The target is a DUF4843 domain-containing protein from Cytophagales, and the sequence used here may be just one domain of it. The site is made almost entirely of loops, and the binder that meets it is a nanobody.

Target sequence: MVEFQDAVVTSPATSLGKTYPIISVANGAGLQTRRINLVGRQRPNQESIKFSVDAKESTAVEGVHYTLEGGMVTLPANSSFGDCKFNILRAPSAAGTSVVLVLVLEGNGSDIKPNENYKRLGFRITL

Starting nanobody: DVQLQASGGGSVQAGGSLRLSCVASQNLPDNYYWGWYRQVPGSQRERVALIHRDLTWYAGSVEGRFTISRDNAKNSIYLQMNNLKPEDSAVYYCRAAGKRTYWGQGTQVTVSS

The predicted pose of the binder on its target:
């Protein structure tokens, strides 16, 4: 299983009324790197973990507020950790406003599944 | 379904001006993000100028030379490009994004020295 470390270590349940944490970030914050954990046996070969945006929970617009740069996390061979990387772009700013980006782990499309309890991580982008 | 039509490209000498237009086939909600993007063959498409309501953003390479504007009555955005440089040569694309994303067809801009 794969999971966001930030989701595992954060207090349960009530980040802004959501079942996943929401991390505050600035407009134009640039490259974000968030750890994912592989729970279970390490893999002998490199694995690619897909992540996507939860469109229902998100108000951020791709290519305006963020880009996923392909939406893949590399799990190195014989490792329990990978880095989820994405960019927070500089967008038209409006004081006192924000947008929300929620990332969802999808797994490797095979035998590495997301941990349903820790597959989401939110970002509130202050514009 | 919404379609975007970009126009106004052409060839111009360095120091010249062009005005790009992009029209949507239907009204879009006023919370949509509109913009111009450009691409040189072999490179990734880059953001040039964005507009959301009255709020704008410009790439550093074009700030002060390019102006994006919006005409809601005509379902259109424009890009006024002044003091054009050879490095501005690219295919320019308009985009409107919100719940859905719409791209226009490209319009070629060629700036000769």
């Amino acid at each position: 299983m794969v999971e966001f470390q930030d989701a595992v270590v954060t207090s349960p349940a009530t980040s802004l009324g959501k079942t996943y944490p929401i991390i505050s970030v600035a407009n134009g914050a640039g490259l974000q790197t968030r750890r994912i954990n592989l729970v279970g046996r390490q893999r002998p070969n490199q694995e690619s973990i897909k992540f996507s945006v939860d469109a229902k929970e998100s108000t951020a617009v791709e290519g305006v507020h963020y880009t996923l740069e392909g939406g893949m996390v590399t799990l190195p061979a014989n490792s329990s950790f990978g880095d989820c990387k994405f960019n927070i772009l500089r967008a038209p700013s409006a004081a006192g406003t924000s947008v929300v980006l929620v990332l969802v782990l999808e797994g490797n499309g095979s035998d590495i599944k997301p941990n349903e309890n820790y597959k989401r991580l939110g970002f509130r982008i202050t514009l | 379904d919404v379609q975007l039509q970009a126009s106004g490209g052409g060839s111009v000498q360095a120091g010249g001006s062009l005005r790009l237009s992009c029209v949507a086939s239907q009204n879009l909600p006023d919370n949509y993000y509109w913009g111009w993007y450009r691409q040189v063959p072999g490179s990734q498409r880059e953001r040039v100028a964005l507009i959301h309501r009255d709020l704008t953003w410009y790439a550093g390479s074009v700030e002060g030379r390019f102006t994006i504007s919006r005409d809601n009555a005509k379902n259109s955005i424009y890009l006024q490009m002044n003091n054009l440089k050879p490095e501005d040569s690219a295919v320019y694309y308009c985009r409107a994004a919100g719940k859905r994303t719409y791209w226009g067809q490209g319009t070629q801009v060629t700036v000769s020295s």

Residues are numbered sequentially along each chain, not by an antibody scheme. Most of the site lies in two stretches of the target, Ala55 to His65 and Leu89 to Ala94. All structures here are computed, and every outcome comes from comparing predicted interfaces, with nothing measured. Each variant is built on the best design so far, which we call the template.

## Lysine at 33

What happens if we change tyrosine 33 to lysine? This CDR1 tyrosine lies against the target's Val61, Val64 and His65, and also hydrogen bonds to that histidine.

The change is predicted to be very harmful, and the template stays. The variant has no reliable binding pose, so there are no new contacts to read. A flexible, charged chain is probably a poor substitute for a flat ring beside greasy valines.

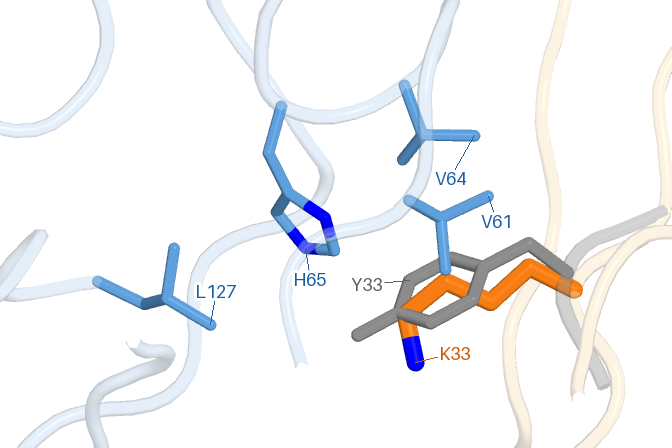
Tyrosine 33 to lysine, laid onto the earlier design's pose near the target's Val61, Val64, His65 and Leu127, with the old side chain gray, the new one orange and target residues blue. Each close-up shows one of several predicted models, with close polar atoms joined by dashes; the discussion ignores those that don't recur across predictions.

## Methionine at 32

How about the residue next door, changing tyrosine 32 to methionine? It also belongs to CDR1, but makes no consistent contact with the target.

This one is predicted to be harmless, with no gain either, so it is not kept. Methionine finds no lasting contact of its own. Neighbors in a loop can face different ways, and this one seems to sit outside the interface.

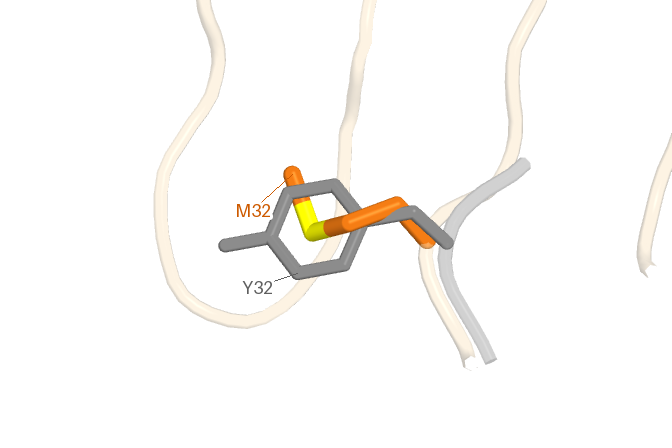
Tyrosine 32 to methionine, with no target residue close enough to be drawn.

## Tryptophan at 33

What does changing tyrosine 33 to tryptophan do? Like the tyrosine, which covers the target's Val61 and Val64 and bonds to His65, tryptophan is aromatic and can donate a hydrogen bond.

It is predicted to be very harmful, and no dependable pose emerges. Being aromatic is evidently not enough. The double ring is wider and carries its donor in a different place, so it may be unable to pack and bond as tyrosine does.

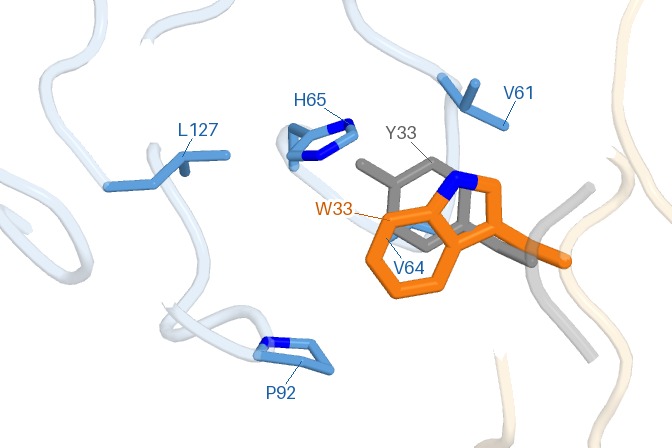
Tyrosine 33 to tryptophan, with the target's Val61, Val64, His65, Pro92 and Leu127.

## Isoleucine at 50

What comes of changing leucine 50 to isoleucine? The leucine, in CDR2, rests against the target's Pro92, and the two amino acids differ only in where they branch.

The swap is predicted to be helpful, and this variant becomes the template. Isoleucine rests on the same proline, so the contacts alone don't explain the gain. Branching nearer the backbone may give a snugger fit, or steady the nanobody's own structure.

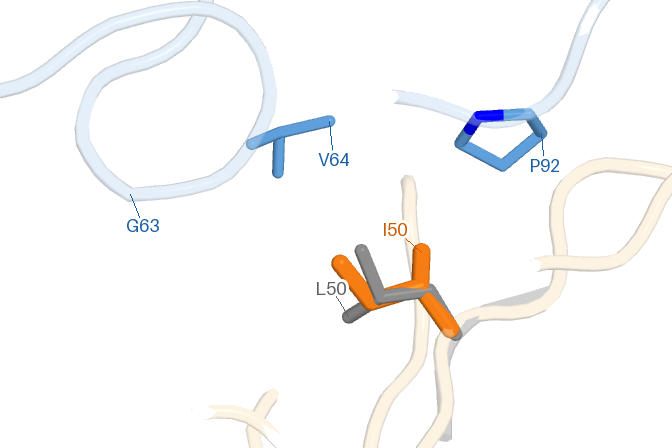
Leucine 50 to isoleucine, with the target's Gly63, Val64 and Pro92.

## Leucine at 57

How does the design respond to changing tryptophan 57 to leucine? The CDR2 tryptophan lies across the target's Arg90 and Pro92.

The prediction is that this is harmful, so tryptophan stays. Leucine touches both of those residues and Ala91 too, but the nanobody's Arg47 loses its packing against the target's Leu89. A broad aromatic face suits proline rings and arginine side chains, and it may also help hold the nearby framework in position.

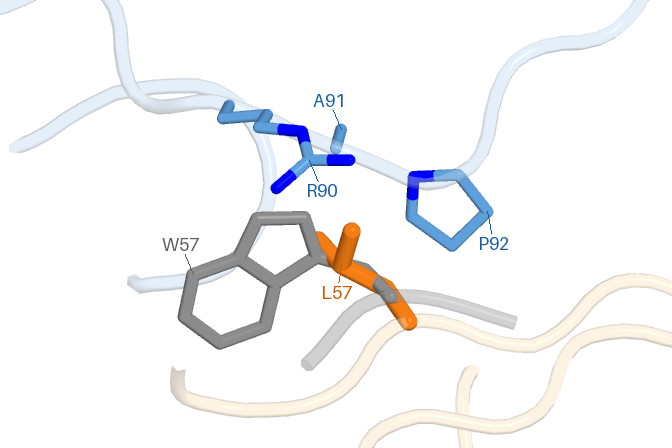
Tryptophan 57 to leucine, with the target's Arg90, Ala91 and Pro92.

## Tyrosine at 56

What if we change threonine 56 to tyrosine? This CDR2 threonine only grazes the target's Pro92.

The larger residue is predicted to be harmful and is dropped. Tyrosine still only grazes the proline, so its bulk buys no extra packing. The contacts offer no clear reason for the loss, though threonine may be better at supporting the shape of CDR2.

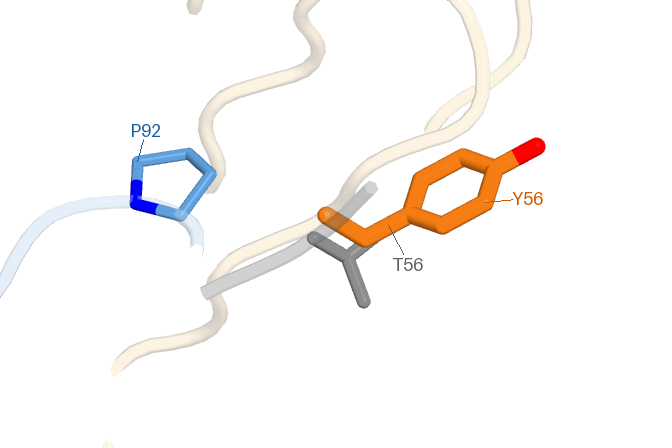
Threonine 56 to tyrosine, with the target's Pro92.

## Leucine at 56, glutamate at 57

What about changing threonine 56 to leucine and tryptophan 57 to glutamate together? The threonine brushes the target's Pro92, while the tryptophan covers Pro92 and Arg90.

The pair is predicted to be harmful, and neither change is kept. Leu56 hardly touches the proline. Glu57 meets the target's Arg90, Ala91 and Pro92 and forms a salt bridge with the arginine, but the nanobody's Arg47 again lets go of Leu89. Either change could be responsible, although the repeated loss points toward the missing tryptophan. An exposed salt bridge competes with water and may be worth less than it looks.

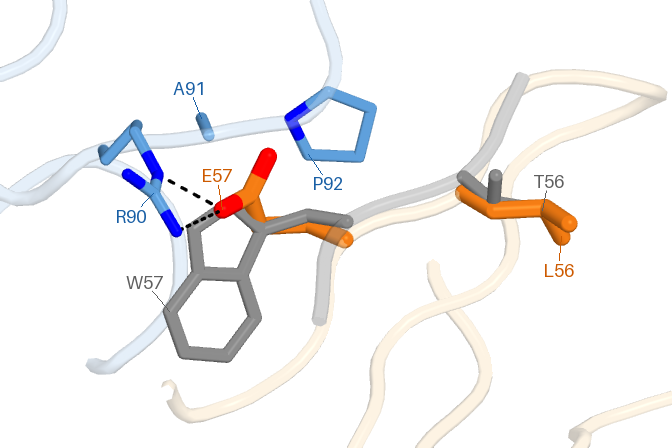
Tryptophan 57 to glutamate and threonine 56 to leucine, with the target's Arg90, Ala91 and Pro92.

## Glycine at 55, valine at 97

What follows from changing leucine 55 to glycine along with alanine 97 to valine? The CDR2 leucine sits against the target's Ala94, and the CDR3 alanine lightly touches Val61.

Together they are predicted to be very harmful, leaving no trustworthy pose. Glycine removes a side chain and may loosen CDR2, while valine may crowd CDR3. Neither is tested alone, so we cannot divide the blame.

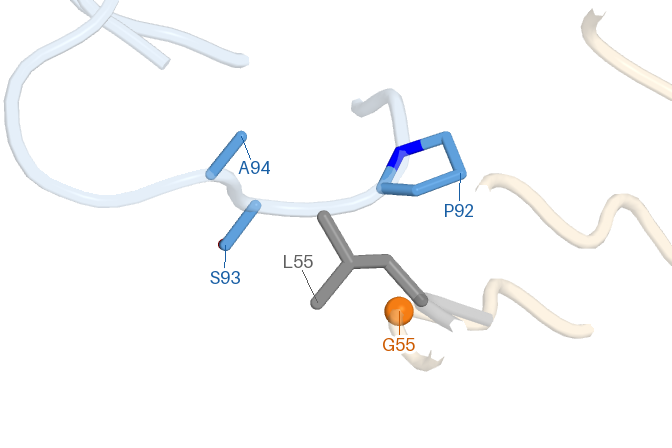
Leucine 55 to glycine, with the target's Pro92, Ser93 and Ala94.

## Histidine at 33

How does changing tyrosine 33 to histidine turn out? Here a smaller, polar ring takes the place of the one that meets the target's Val61, Val64 and His65.

This is predicted to be very harmful, again with no convincing pose. Lysine, tryptophan and histidine fare alike despite their different chemistry. The spot probably needs tyrosine's particular combination of a ring that covers the valines and a hydroxyl that reaches His65.

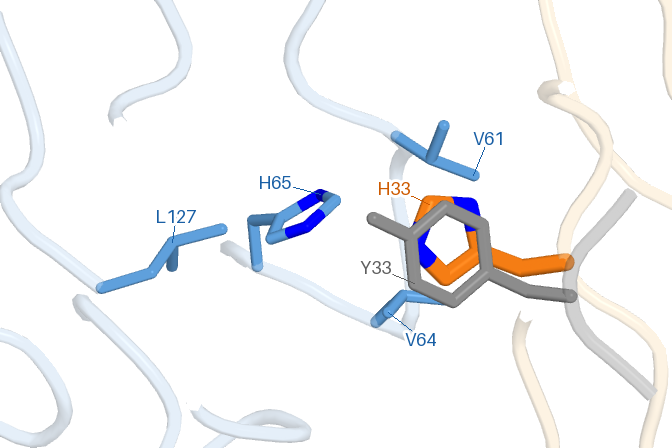
Tyrosine 33 to histidine, with the target's Val61, Val64, His65 and Leu127.

## Asparagine at 98, serine at 101

What is the effect of changing glycine 98 to asparagine and threonine 101 to serine? Both are in CDR3, and neither holds a steady contact with the target.

The combination is predicted to be helpful, and both changes enter the template. Asn98 just brushes the target's Val61, and Ser101 stays out of contact. The notable difference is at the nanobody's unchanged Lys99, which now hydrogen bonds to the backbone of the target's Ala55 and Ser58. The pair may reshape CDR3 to bring the lysine within reach, but we cannot credit either change alone.

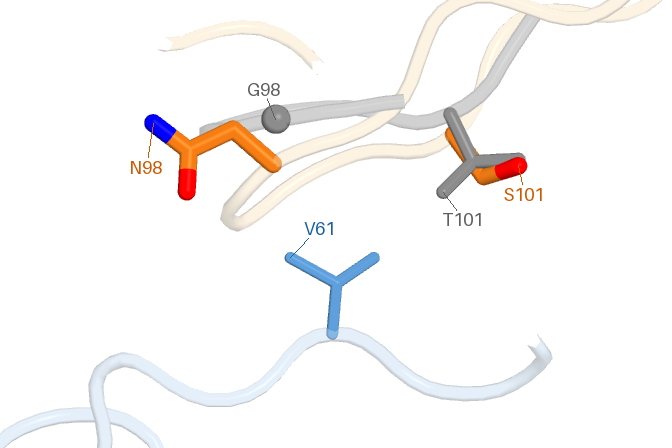
Glycine 98 to asparagine and threonine 101 to serine, with the target's Val61.

## Tryptophan at 50

Where does changing isoleucine 50 to tryptophan lead? In the current template, the isoleucine nestles against the target's Val64 as well as Pro92.

Tryptophan is predicted to be very harmful, and the variant settles into no reliable pose. This position lies between the site's two main stretches. A space that suits isoleucine is probably too tight for a rigid double ring.

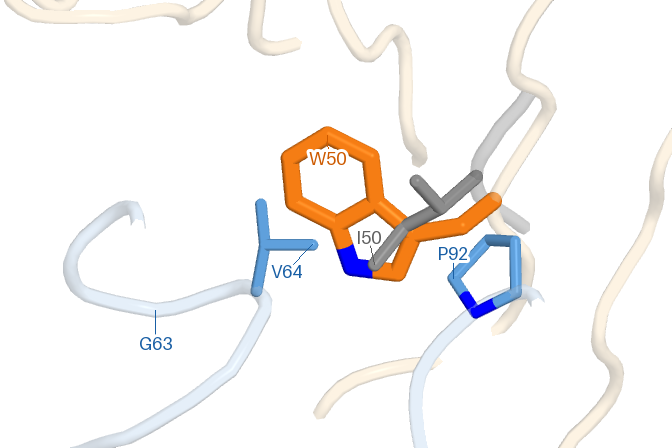
Isoleucine 50 to tryptophan, with the target's Gly63, Val64 and Pro92.

## Tyrosine at 99

What happens on changing lysine 99 to tyrosine? This is the CDR3 lysine that bonds to the backbone of the target's Ala55 and Ser58.

The result is predicted to be very harmful, so lysine remains. Tyrosine makes no stable contact with the target at all. Lysine's flexible chain ends in a charged amine well suited to backbone carbonyl oxygens, and a stiff ring probably cannot reproduce that arrangement.

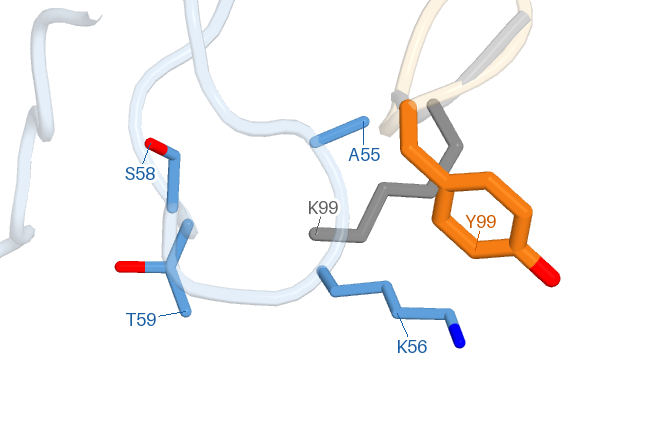
Lysine 99 to tyrosine, with the target's Ala55, Lys56, Ser58 and Thr59.

## Tyrosine at 98

And what of changing asparagine 98 to tyrosine? The asparagine, also in CDR3, makes only glancing contact with the target's Val61.

Here tyrosine is predicted to be harmless but no better, and the template keeps asparagine. The ring skims the target's Thr59 and Val61 without packing firmly. Such different side chains doing equally well suggests a roomy spot at the rim of the interface.

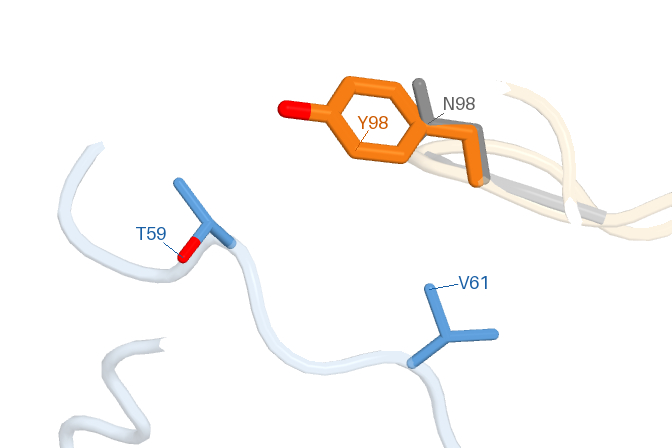
Asparagine 98 to tyrosine, with the target's Thr59 and Val61.

## Valine at 50

What do we get by changing isoleucine 50 to valine? Valine branches like the isoleucine that touches the target's Val64 and Pro92, but is one carbon shorter.

That small trim is predicted to be very harmful, and isoleucine stays. Valine keeps Pro92 but no longer reaches Val64, possibly leaving a gap. Earlier designs manage without a firm Val64 contact here, so that loss may not be the whole story. With tryptophan also faring badly, the position seems to need something the size of leucine or isoleucine.

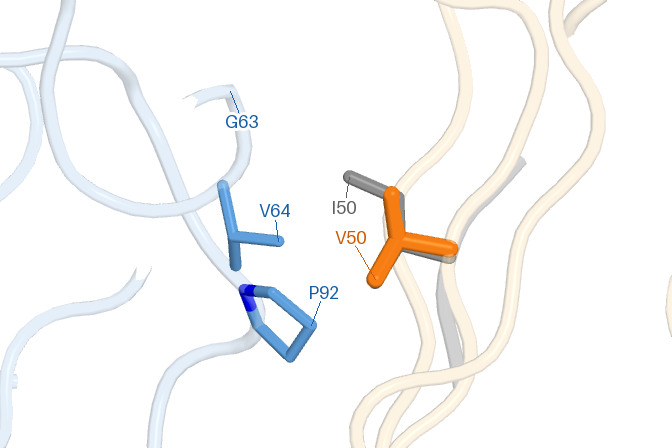
Isoleucine 50 to valine, with the target's Gly63, Val64 and Pro92.

## Serine at 56, lysine at 95

How does the design fare if we change threonine 56 to serine and arginine 95 to lysine? The threonine skims the target's Pro92. The CDR3 arginine forms a salt bridge with the target's Glu62 and hydrogen bonds to its backbone.

Though both are conservative, together they are predicted to be very harmful and are discarded. Ser56 skims the proline as before, while Lys95 loses the salt bridge and hydrogen bond and only brushes Glu62 and Gly63. Arginine's longer reach and forked tip probably matter beyond its charge, but the serine may share the blame.

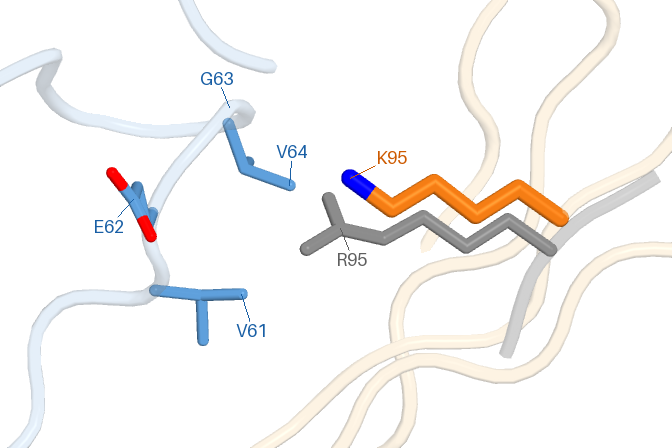
Arginine 95 to lysine, with the target's Val61, Glu62, Gly63 and Val64.

## Asparagine at 55

What about changing leucine 55 to asparagine? This puts a polar side chain of similar size where the CDR2 leucine leans on the target's Ala94.

The change is predicted to be helpful, and the variant becomes the template. Asn55 packs against the target's Ser93 and hydrogen bonds to its backbone. An amide probably suits this stretch of loop better than a greasy group resting on a small alanine. The gain comes even though the nanobody's Arg95 loses its salt bridge with Glu62, keeping only the backbone bond.

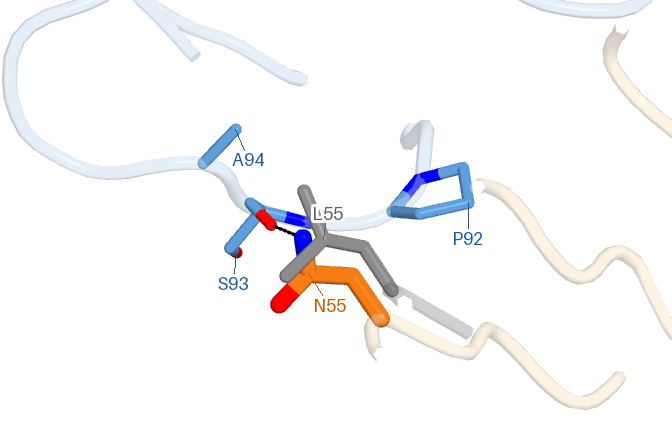
Leucine 55 to asparagine, with the target's Pro92, Ser93 and Ala94.

## What this target wants

The best design overall carries leucine 50 to isoleucine, leucine 55 to asparagine, glycine 98 to asparagine and threonine 101 to serine. Its predicted interface is confident and far better than the starting one, though whether it really binds is unknown.

Final nanobody: DVQLQASGGGSVQAGGSLRLSCVASQNLPDNYYWGWYRQVPGSQRERVAIIHRDNTWYAGSVEGRFTISRDNAKNSIYLQMNNLKPEDSAVYYCRAANKRSYWGQGTQVTVSS

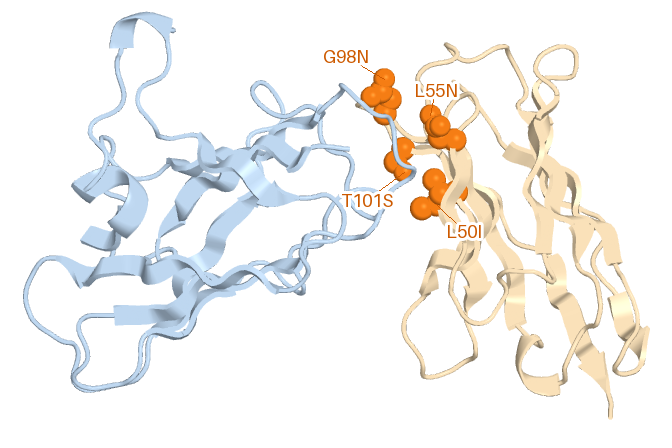
The whole final complex, with the target pale blue, the nanobody pale orange and the side chains that differ from the start as orange spheres.

The predictions favor closely fitted packing at the center. That means tyrosine at nanobody position 33 against the target's Val61, Val64 and His65, isoleucine at 50 against Pro92, and tryptophan at 57 across Arg90 and Pro92.

Around that center, they favor polar side chains that reach the target's loop backbone. The nanobody's Asn55 bonds to Ser93, its Arg95 to Glu62, and its Lys99 to Ala55 and Ser58, with Asn98 and Ser101 together apparently helping to place the lysine. In the framework, Tyr37 bonds to the target's Gly63 and Arg47 to Val64 and Arg90, though neither is varied here.

The predictions argue against replacing Tyr33, going larger or smaller at 50, giving up the ring at 57, or putting tyrosine at 56 or 99. Positions 32 and 98 look more forgiving. Throughout, shape and well-placed backbone hydrogen bonds appear to be better guides than salt bridges or added bulk.